Researcher: The target is the bacterial putative septation protein SpoVG: MEVTDVRVRKILTEGKMKAIVSVTLDNSFVIHDVKVVEGQNGLFVAMPSRKTPDGEYRDIAHPITASARELIQTAVLQAYAEAT

The starting nanobody is: ELQLVESGGGLVQAGGSLTVSCAASGFTLSDYYTGWSRQAPGKERELVAYILYDDYTEYEDTVKGRFTISRDNAKNTLYLQMNSLKPEDTAMYYCARLHSRDLDPEYWGQGTQVTVSG

Backbone model:
């Protein structure tokens, strides 16, 4: 699995949310609403999520291995750094 | 009822090791983002380590290489193995369930005290 494109859709200047991005995998699948968020230990790449009936947010598209998460996070954070 | 119960804290000499544990009830740890925070006297609580449901882990820079977070899914228990302890590691250690949006804590336990002397 390769990250084949990252598009920074919006850069935000206030609050914890810093950017909204789209990630393309293997030139074949796009994930929208991936976010760059400022957390306690620096930037965090949040997966798109939906509020459930119990009021909690659950990821609706996400990695299922640590290596896949690292691949996506590295690509997203590099694209964010280049756009800012 | 959601509960997080930390245990295993105590007094340890500088350079020593300690493992703290967190028993979770009312939810399955491996379905959530979870981690350990600590609060030293007069300081704000800080996230020390976290483990996500895909086994991705991250550590705060000052503990990286010394601390190891792990999860035993069969026991529904979260661990923090702390090696090469320093007096600066003295704090109340809290187990937490974290929001997936920003890693802010949504639930936490009462904590277990770790005191490093020498």
């Amino acid at each position: 699995m390769e990250v084949t494109d990252v598009r920074v859709r919006k850069i935000l200047t206030e609050g914890k949310m810093k950017a909204i991005v789209s990630v393309t995998l293997d030139n074949s699948f796009v994930i929208h609403d991936v976010k760059v968020v400022e957390g306690q230990n620096g930037l965090f790449v949040a997966m798109p999520s939906r509020k459930t009936p119990d009021g909690e947010y659950r990821d609706i598209a996400h990695p299922i291995t640590a290596s896949a998460r690292e691949l996506i996070q590295t690509a997203v954070l590099q694209a964010y750094a280049e756009a800012t | 009822e959601l509960q997080l119960v930390e245990s295993g804290g105590g007094l340890v000499q500088a350079g020593g090791s300690l493992t703290v544990s967190c028993a979770a009830s009312g939810f399955t740890l491996s379905d959530y983002y979870t981690g350990w925070s600590r609060q030293a006297p007069g300081k704000e609580r800080e996230l020390v380590a976290y483990i996500l449901y895909d086994d991705y882990t991250e550590y705060e820079d000052t503990v990286k290489g010394r601390f190891t977070i792990s999860r035993d899914n069969a026991k529904n228990t979260l661990y923090l193995q702390m090696n090469s302890l320093k007096p600066e590691d003295t704090a109340m250690y809290y187990c937490a369930r974290l929001h997936s949006r920003d890693l802010d804590p949504e639930y936490w336990g009462q904590g277990t005290q770790v005191t490093v002397s020498g």

Modeller: All structures and binding effects here are computed, not measured.

Researcher: What does Y56V do in the binder's CDR2?

Modeller: It is predicted to diminish binding. Binder Tyr56 lies against Ala66, Arg69, Glu70 and Gln73 on a target helix and hydrogen-bonds to Gln73. The variant cannot be placed reliably, but valine probably lacks the reach to cover that surface, and it has no hydroxyl. The start remains the working design.

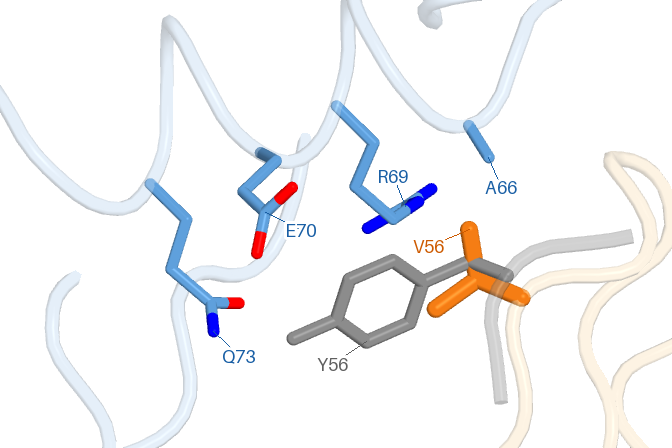
Y56V beside target Ala66, Arg69, Glu70 and Gln73, with the old side chain gray, the new one orange and target residues blue. These views use one predicted model apiece and draw its polar contacts as dashes; the description keeps to bonds found in a majority of the models.

Researcher: How about Y32E in CDR1 with Y50F in CDR2?

Modeller: The pair underperforms in silico. Binder Tyr32 hydrogen-bonds to target Arg58, while Tyr50 only grazes target Phe44. Where their replacements sit is uncertain. Glutamate may be unwelcome near target Glu56, though the two effects cannot be separated.

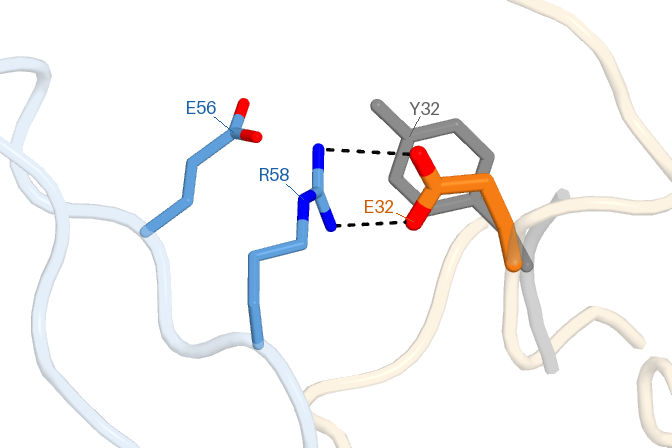
Y32E with target Glu56 and Arg58.

Researcher: And L52N in CDR2 with R101W in CDR3?

Modeller: The predicted effect is negative. Binder Leu52 rests against target Arg69, and binder Arg101 against target Tyr57. The variant has no dependable binding geometry, so either the polar asparagine or the bulky tryptophan could be responsible.

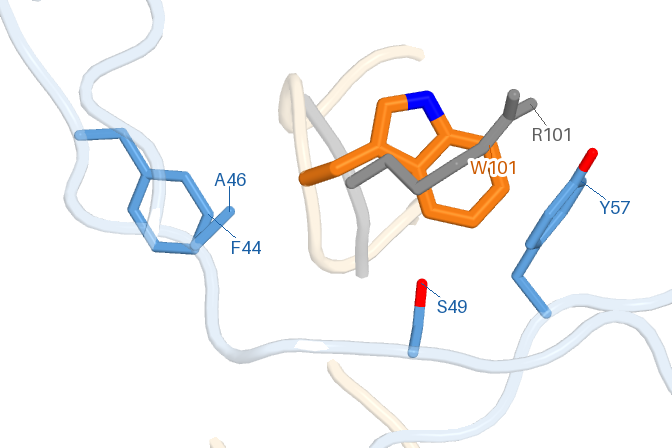
R101W, with the variant overlaid on the earlier design's pose, near target Phe44, Ala46, Ser49 and Tyr57.

Researcher: What if R101W comes with L52P?

Modeller: This is also expected to be a weaker binder than the working design. The same contacts are at stake, and the new arrangement is again unresolved. Proline restricts the backbone and might distort CDR2, but neither mutation is isolated.

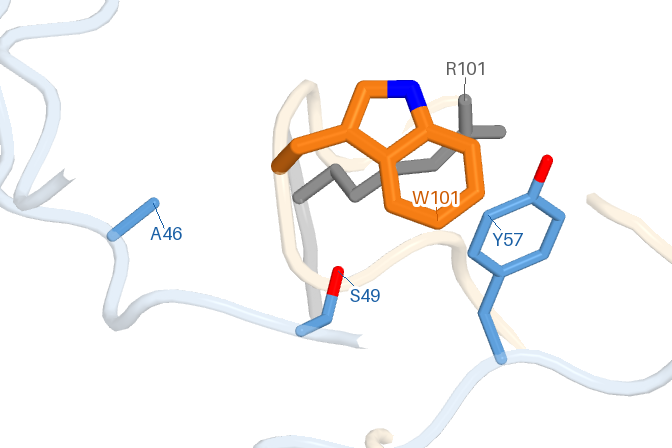
R101W near target Ala46, Ser49 and Tyr57.

Researcher: What about L103R alone, in CDR3?

Modeller: It is expected to reduce affinity. Binder Leu103 makes a nonpolar contact with Phe44 on a target strand. The variant's placement is unclear, but a long, charged side chain plausibly suits that patch less well, especially with target Arg69 nearby.

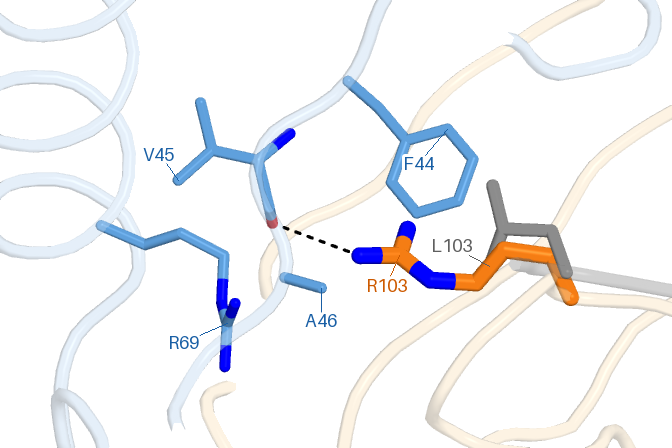
L103R with target Phe44, Val45, Ala46 and Arg69.

Researcher: How does Y32R fare with E58R in CDR2?

Modeller: The pair is predicted to boost binding and becomes the working design. Binder position 32 trades its hydrogen bond to target Arg58 for a salt bridge with target Glu56. Binder Glu58 has no consistent partner, whereas arginine there donates hydrogen bonds to the backbone of target Asn41 and Leu43. Either change could supply the gain.

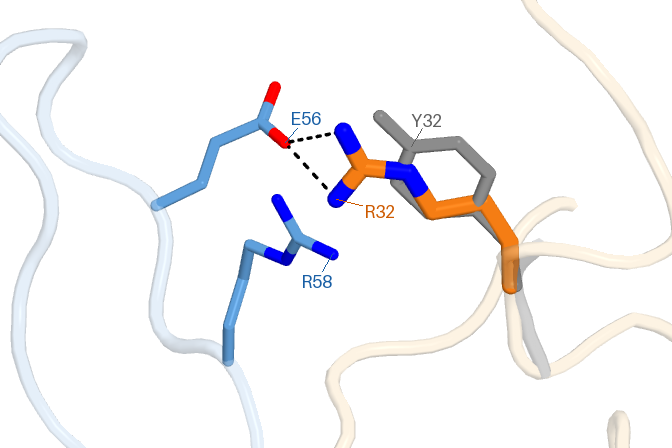
Y32R beside target Glu56 and Arg58.

Researcher: From there, what do Y53T and R58T do in CDR2?

Modeller: The predicted effect is about neutral, so the working design stays. Binder Tyr53 hydrogen-bonds to target Asp59 and leans on both Asp59 and His62, while threonine merely brushes target Arg69. Binder Thr58 loses the bonds to the target backbone. The contacts don't explain why these losses cost so little.

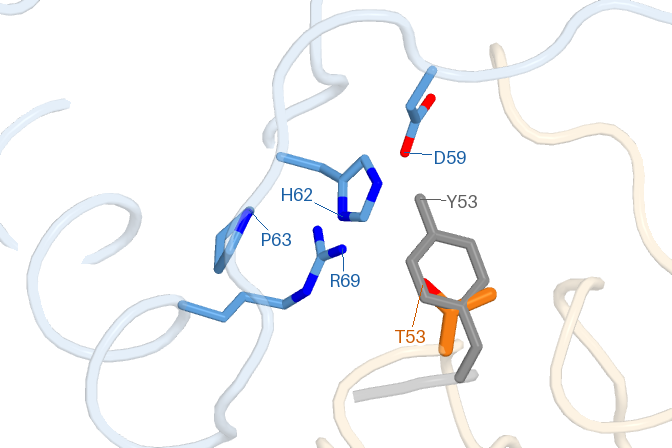
Y53T among target Asp59, His62, Pro63 and Arg69.

Researcher: And Y53W with Y56F?

Modeller: That variant is expected to be a much weaker binder. The binder's two tyrosines hydrogen-bond to target Asp59 and Gln73, respectively, and no trustworthy arrangement emerges for their replacements. Aromatic character alone seems insufficient. Tryptophan's bulk, the missing hydroxyls or both may matter.

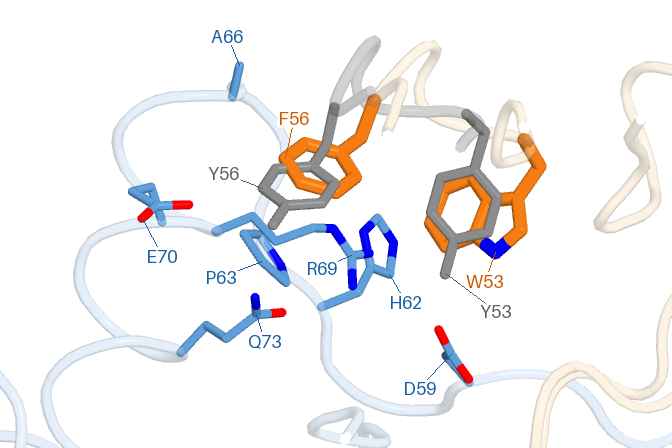
Y53W and Y56F with target Asp59, His62, Pro63, Ala66, Arg69, Glu70 and Gln73.

Researcher: What comes of D54E and R58S, both in CDR2?

Modeller: Predicted binding is essentially unchanged, and neither is kept. Like Asp54, binder Glu54 fits against target Ile64, Thr65 and Arg69 and forms a salt bridge with Arg69. The backbone-to-backbone hydrogen bond with target Ala66 disappears, and binder Ser58 finds no lasting contact. Preserving the charge and packing at 54 may be enough.

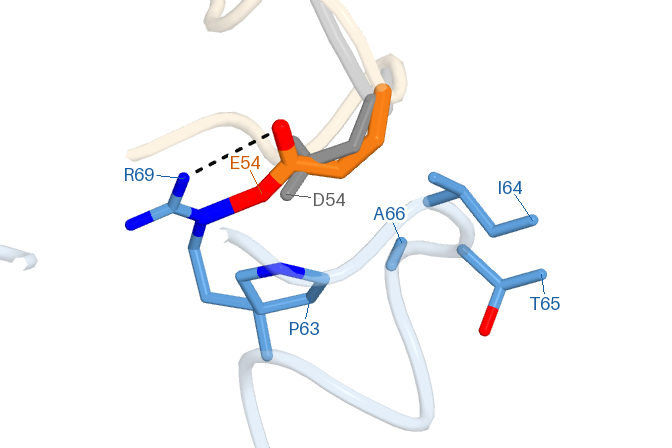
D54E with target Pro63, Ile64, Thr65, Ala66 and Arg69.

Researcher: How about R32K with R58H?

Modeller: It performs about the same in silico, so both arginines stay. Binder Lys32 keeps the salt bridge to target Glu56, suggesting that either positive side chain can serve. Binder His58 gives up the backbone bonds and only skims target Asn41, while binder Asp102 picks up a salt bridge with target Lys16.

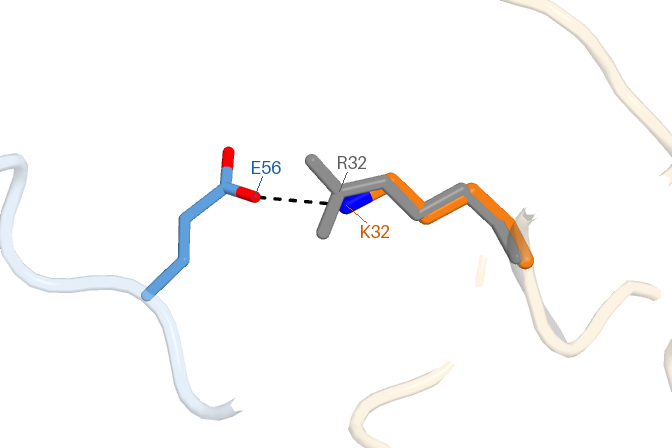
R32K beside target Glu56.

Researcher: What about L52W with Y53V?

Modeller: Together they are predicted to diminish binding sharply. They replace the leucine against target Arg69 and the tyrosine against target Asp59 and His62, and the resulting complex is too uncertain to read. A large ring next to a short, branched residue may reshape this part of CDR2 too much.

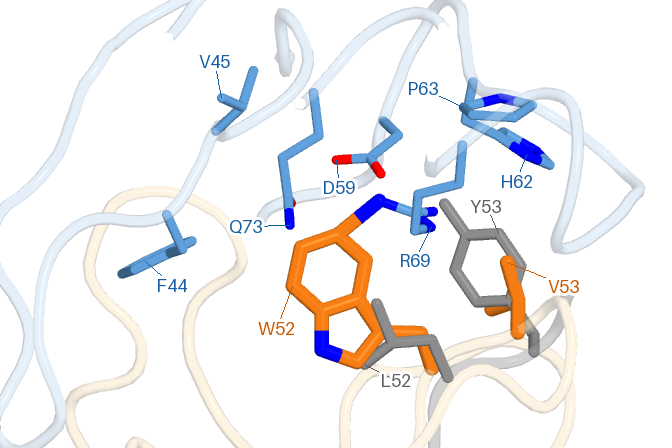
L52W and Y53V with target Phe44, Val45, Asp59, His62, Pro63, Arg69 and Gln73.

Researcher: And Y53Q with R101W?

Modeller: Affinity is expected to stay level, and the pair is not adopted. Binder Gln53 retains the hydrogen bond to target Asp59 and the contact with His62, while binder Tyr33 now presses against Asp59. Trp101 lies against target Tyr57 as arginine does. Its tolerance here suggests that changing Leu52 drives the earlier losses involving R101W, although the background differs.

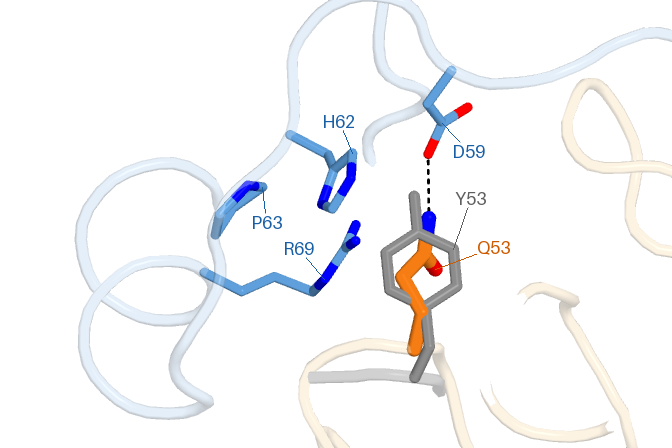
Y53Q with target Asp59, His62, Pro63 and Arg69.

Researcher: What does S100E do in CDR3?

Modeller: It is expected to enhance affinity greatly and joins the working design. Binder Ser100 hydrogen-bonds to the backbone of target Tyr57. The longer glutamate instead lies along target Arg58 and Asp59, forming a salt bridge with the first and a hydrogen bond to the backbone of the second. Binder Asp31 also gains a backbone hydrogen bond with target Arg58. These gains apparently outweigh the nearby negative charge of Asp59.

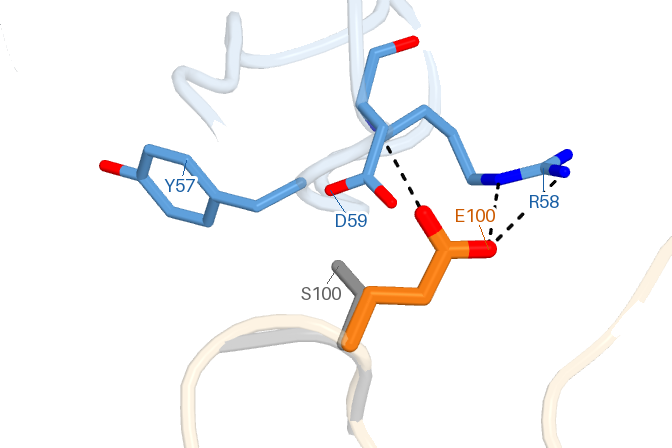
S100E with target Tyr57, Arg58 and Asp59.

Researcher: How does L52N fare with E100S?

Modeller: The predicted effect is strongly negative. The variant has no reliable fit to the target, but serine cannot keep the salt bridge to target Arg58, and asparagine replaces the leucine touching target Arg69. Undoing S100E probably explains part of the drop, and L52N may add to it.

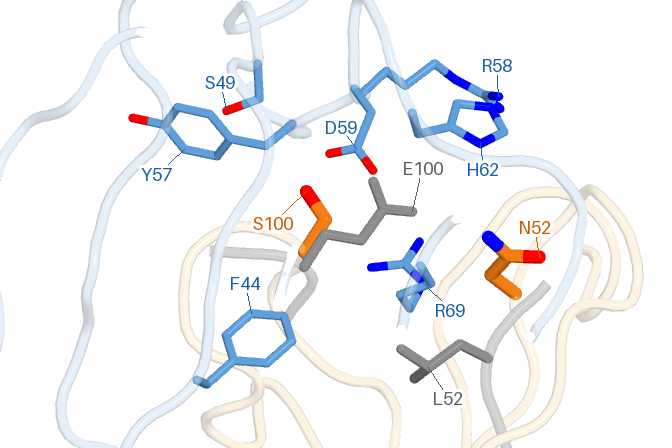
E100S and L52N with target Phe44, Ser49, Tyr57, Arg58, Asp59, His62 and Arg69.

Researcher: What about H99D and L103V in CDR3?

Modeller: This variant outperforms the working design in silico and replaces it. Neither histidine nor aspartate at binder position 99 holds a target contact, and Val103 meets target Phe44 as leucine does. Elsewhere, binder Leu52 now reaches Phe44, and binder Asp104 hydrogen-bonds to target Gln40. The loop may settle differently, but neither mutation can take the credit alone.

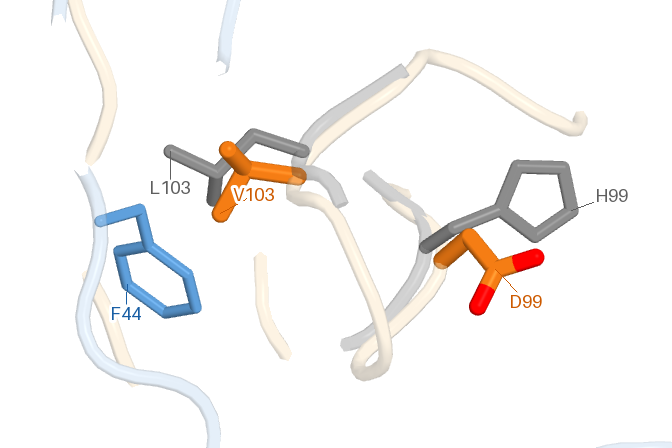
L103V and H99D with target Phe44.

Researcher: And R32T by itself?

Modeller: It is predicted to diminish binding, so arginine stays. Binder Arg32 forms a salt bridge with target Glu56 and lies against target Arg58 despite their like charges. Threonine loses the bridge and hardly reaches that arginine, which now has binder Arg97's positive charge nearby. This supports a long, positive side chain at 32.

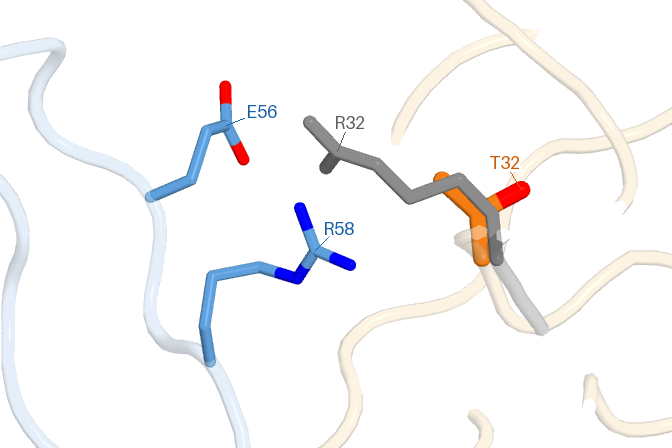
R32T with target Glu56 and Arg58.

Researcher: What happens with L52I and E100S?

Modeller: The variant is expected to be a weaker binder. Binder Ile52 keeps contact with target Arg69 but loses Phe44. Ser100 hydrogen-bonds to target Asp59 and the Tyr57 backbone, yet target Arg58 loses both the salt bridge and its bond with binder Asp31. New contacts from binder Tyr33 to target Asp59 and binder Tyr53 to target Arg69 apparently do not compensate.

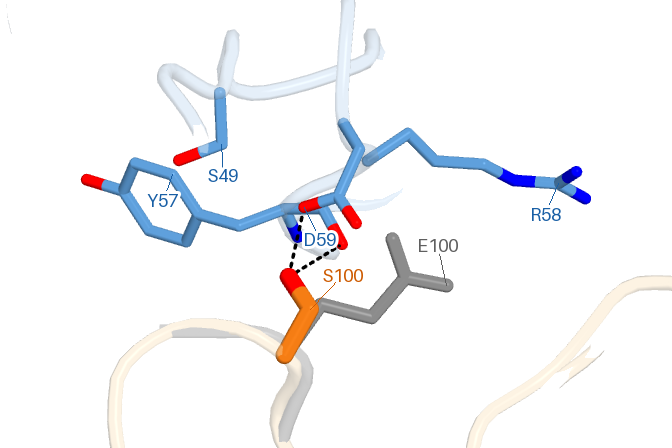
E100S with target Ser49, Tyr57, Arg58 and Asp59.

Researcher: How about R58S with D102M in CDR3?

Modeller: The pair is expected to reduce affinity substantially. Binder Ser58 hydrogen-bonds to target Asn41 but loses arginine's hold on the backbone. Binder Met102 settles against target Lys16 and Val37, which aspartate only grazes, and binder Tyr50 gains contact with Asn41. However, binder Tyr33 and Leu47 lose hydrogen bonds to target Arg69 and Asn41, respectively, and binder Tyr56 leaves target Ala66. Since R58S is tolerated alongside D54E, removing the negative charge near Lys16 is a suspect, though unproven.

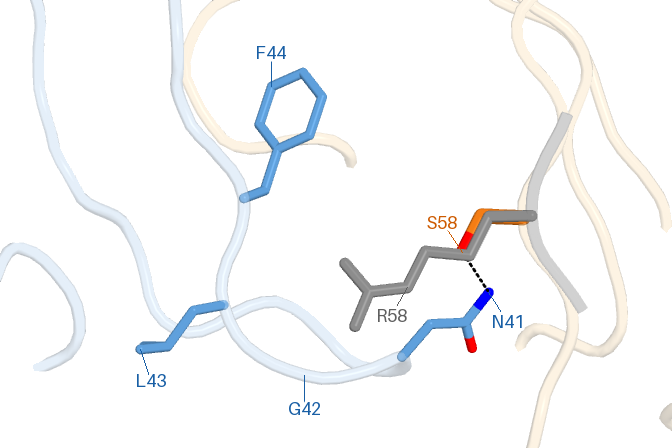
R58S with target Asn41, Gly42, Leu43 and Phe44.

Researcher: What does Y53Q do on its own?

Modeller: It underperforms in silico and is not kept. Binder Gln53 still touches target His62 but loses tyrosine's contacts with Asp59, and binder Tyr33 loses its hydrogen bond to target Arg69. In the neutral pairing with R101W, glutamine keeps the Asp59 bond, so its effect seems to depend on the surrounding sequence.

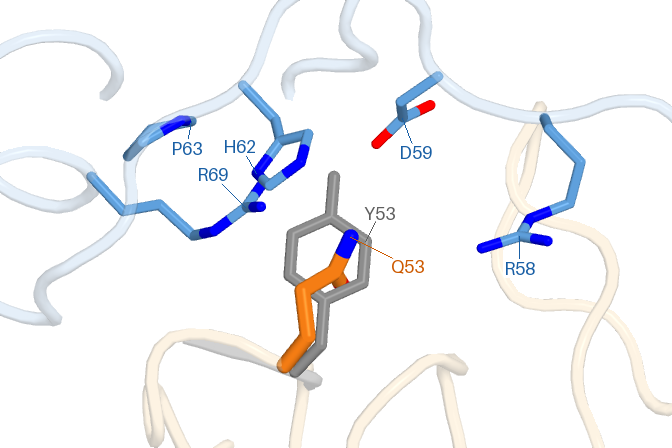
Y53Q with target Arg58, Asp59, His62, Pro63 and Arg69.

Researcher: Which design comes out best overall?

Modeller: The one carrying Y32R, E58R, H99D, S100E and L103V. It has a confidently modelled interface and is expected to be a much stronger binder than the start.

Its sequence is: ELQLVESGGGLVQAGGSLTVSCAASGFTLSDRYTGWSRQAPGKERELVAYILYDDYTRYEDTVKGRFTISRDNAKNTLYLQMNSLKPEDTAMYYCARLDERDVDPEYWGQGTQVTVSG

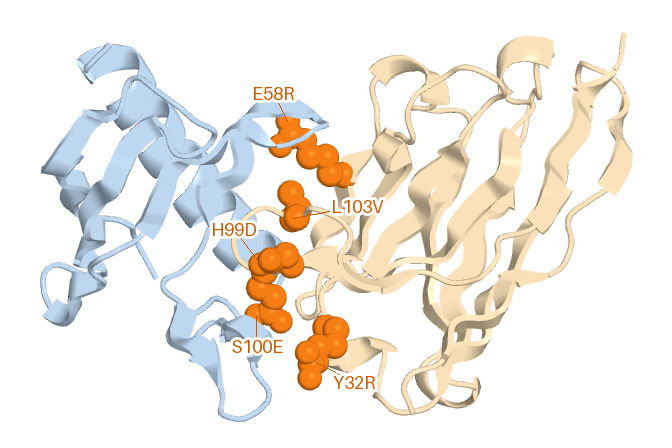
The whole final complex, with the target pale blue, the binder pale orange and side chains that differ from the start as orange spheres.

Researcher: What does this target want from a binder?

Modeller: The predictions favor complementary charges along the target strand from Glu56 to Asp59. Glutamate at binder position 100, pairing with target Arg58, gives the clearest single gain. A long, positive residue at 32 joins binder Arg97 in pairing with target Glu56.

Around target Phe44, they favor modest nonpolar side chains: leucine at binder 52 and valine or leucine at 103, with valine's advantage seen only alongside Asp99. Toward the target helix, they favor an acidic residue at 54 for Arg69 and tyrosine at 56 for Gln73. Binder Tyr33 and Tyr53 supply hydrogen bonds to target Asp59. Binder Arg58 reaches the backbone of target Asn41 and Leu43, but appears more replaceable.

The predictions argue against arginine at binder 103, valine at 56, threonine at 32 and serine at 100, and against glutamine at 53 in the final design. Replacing Leu52, combining Y53W with Y56F and combining R58S with D102M also look unfavorable, though that evidence comes only from paired mutations.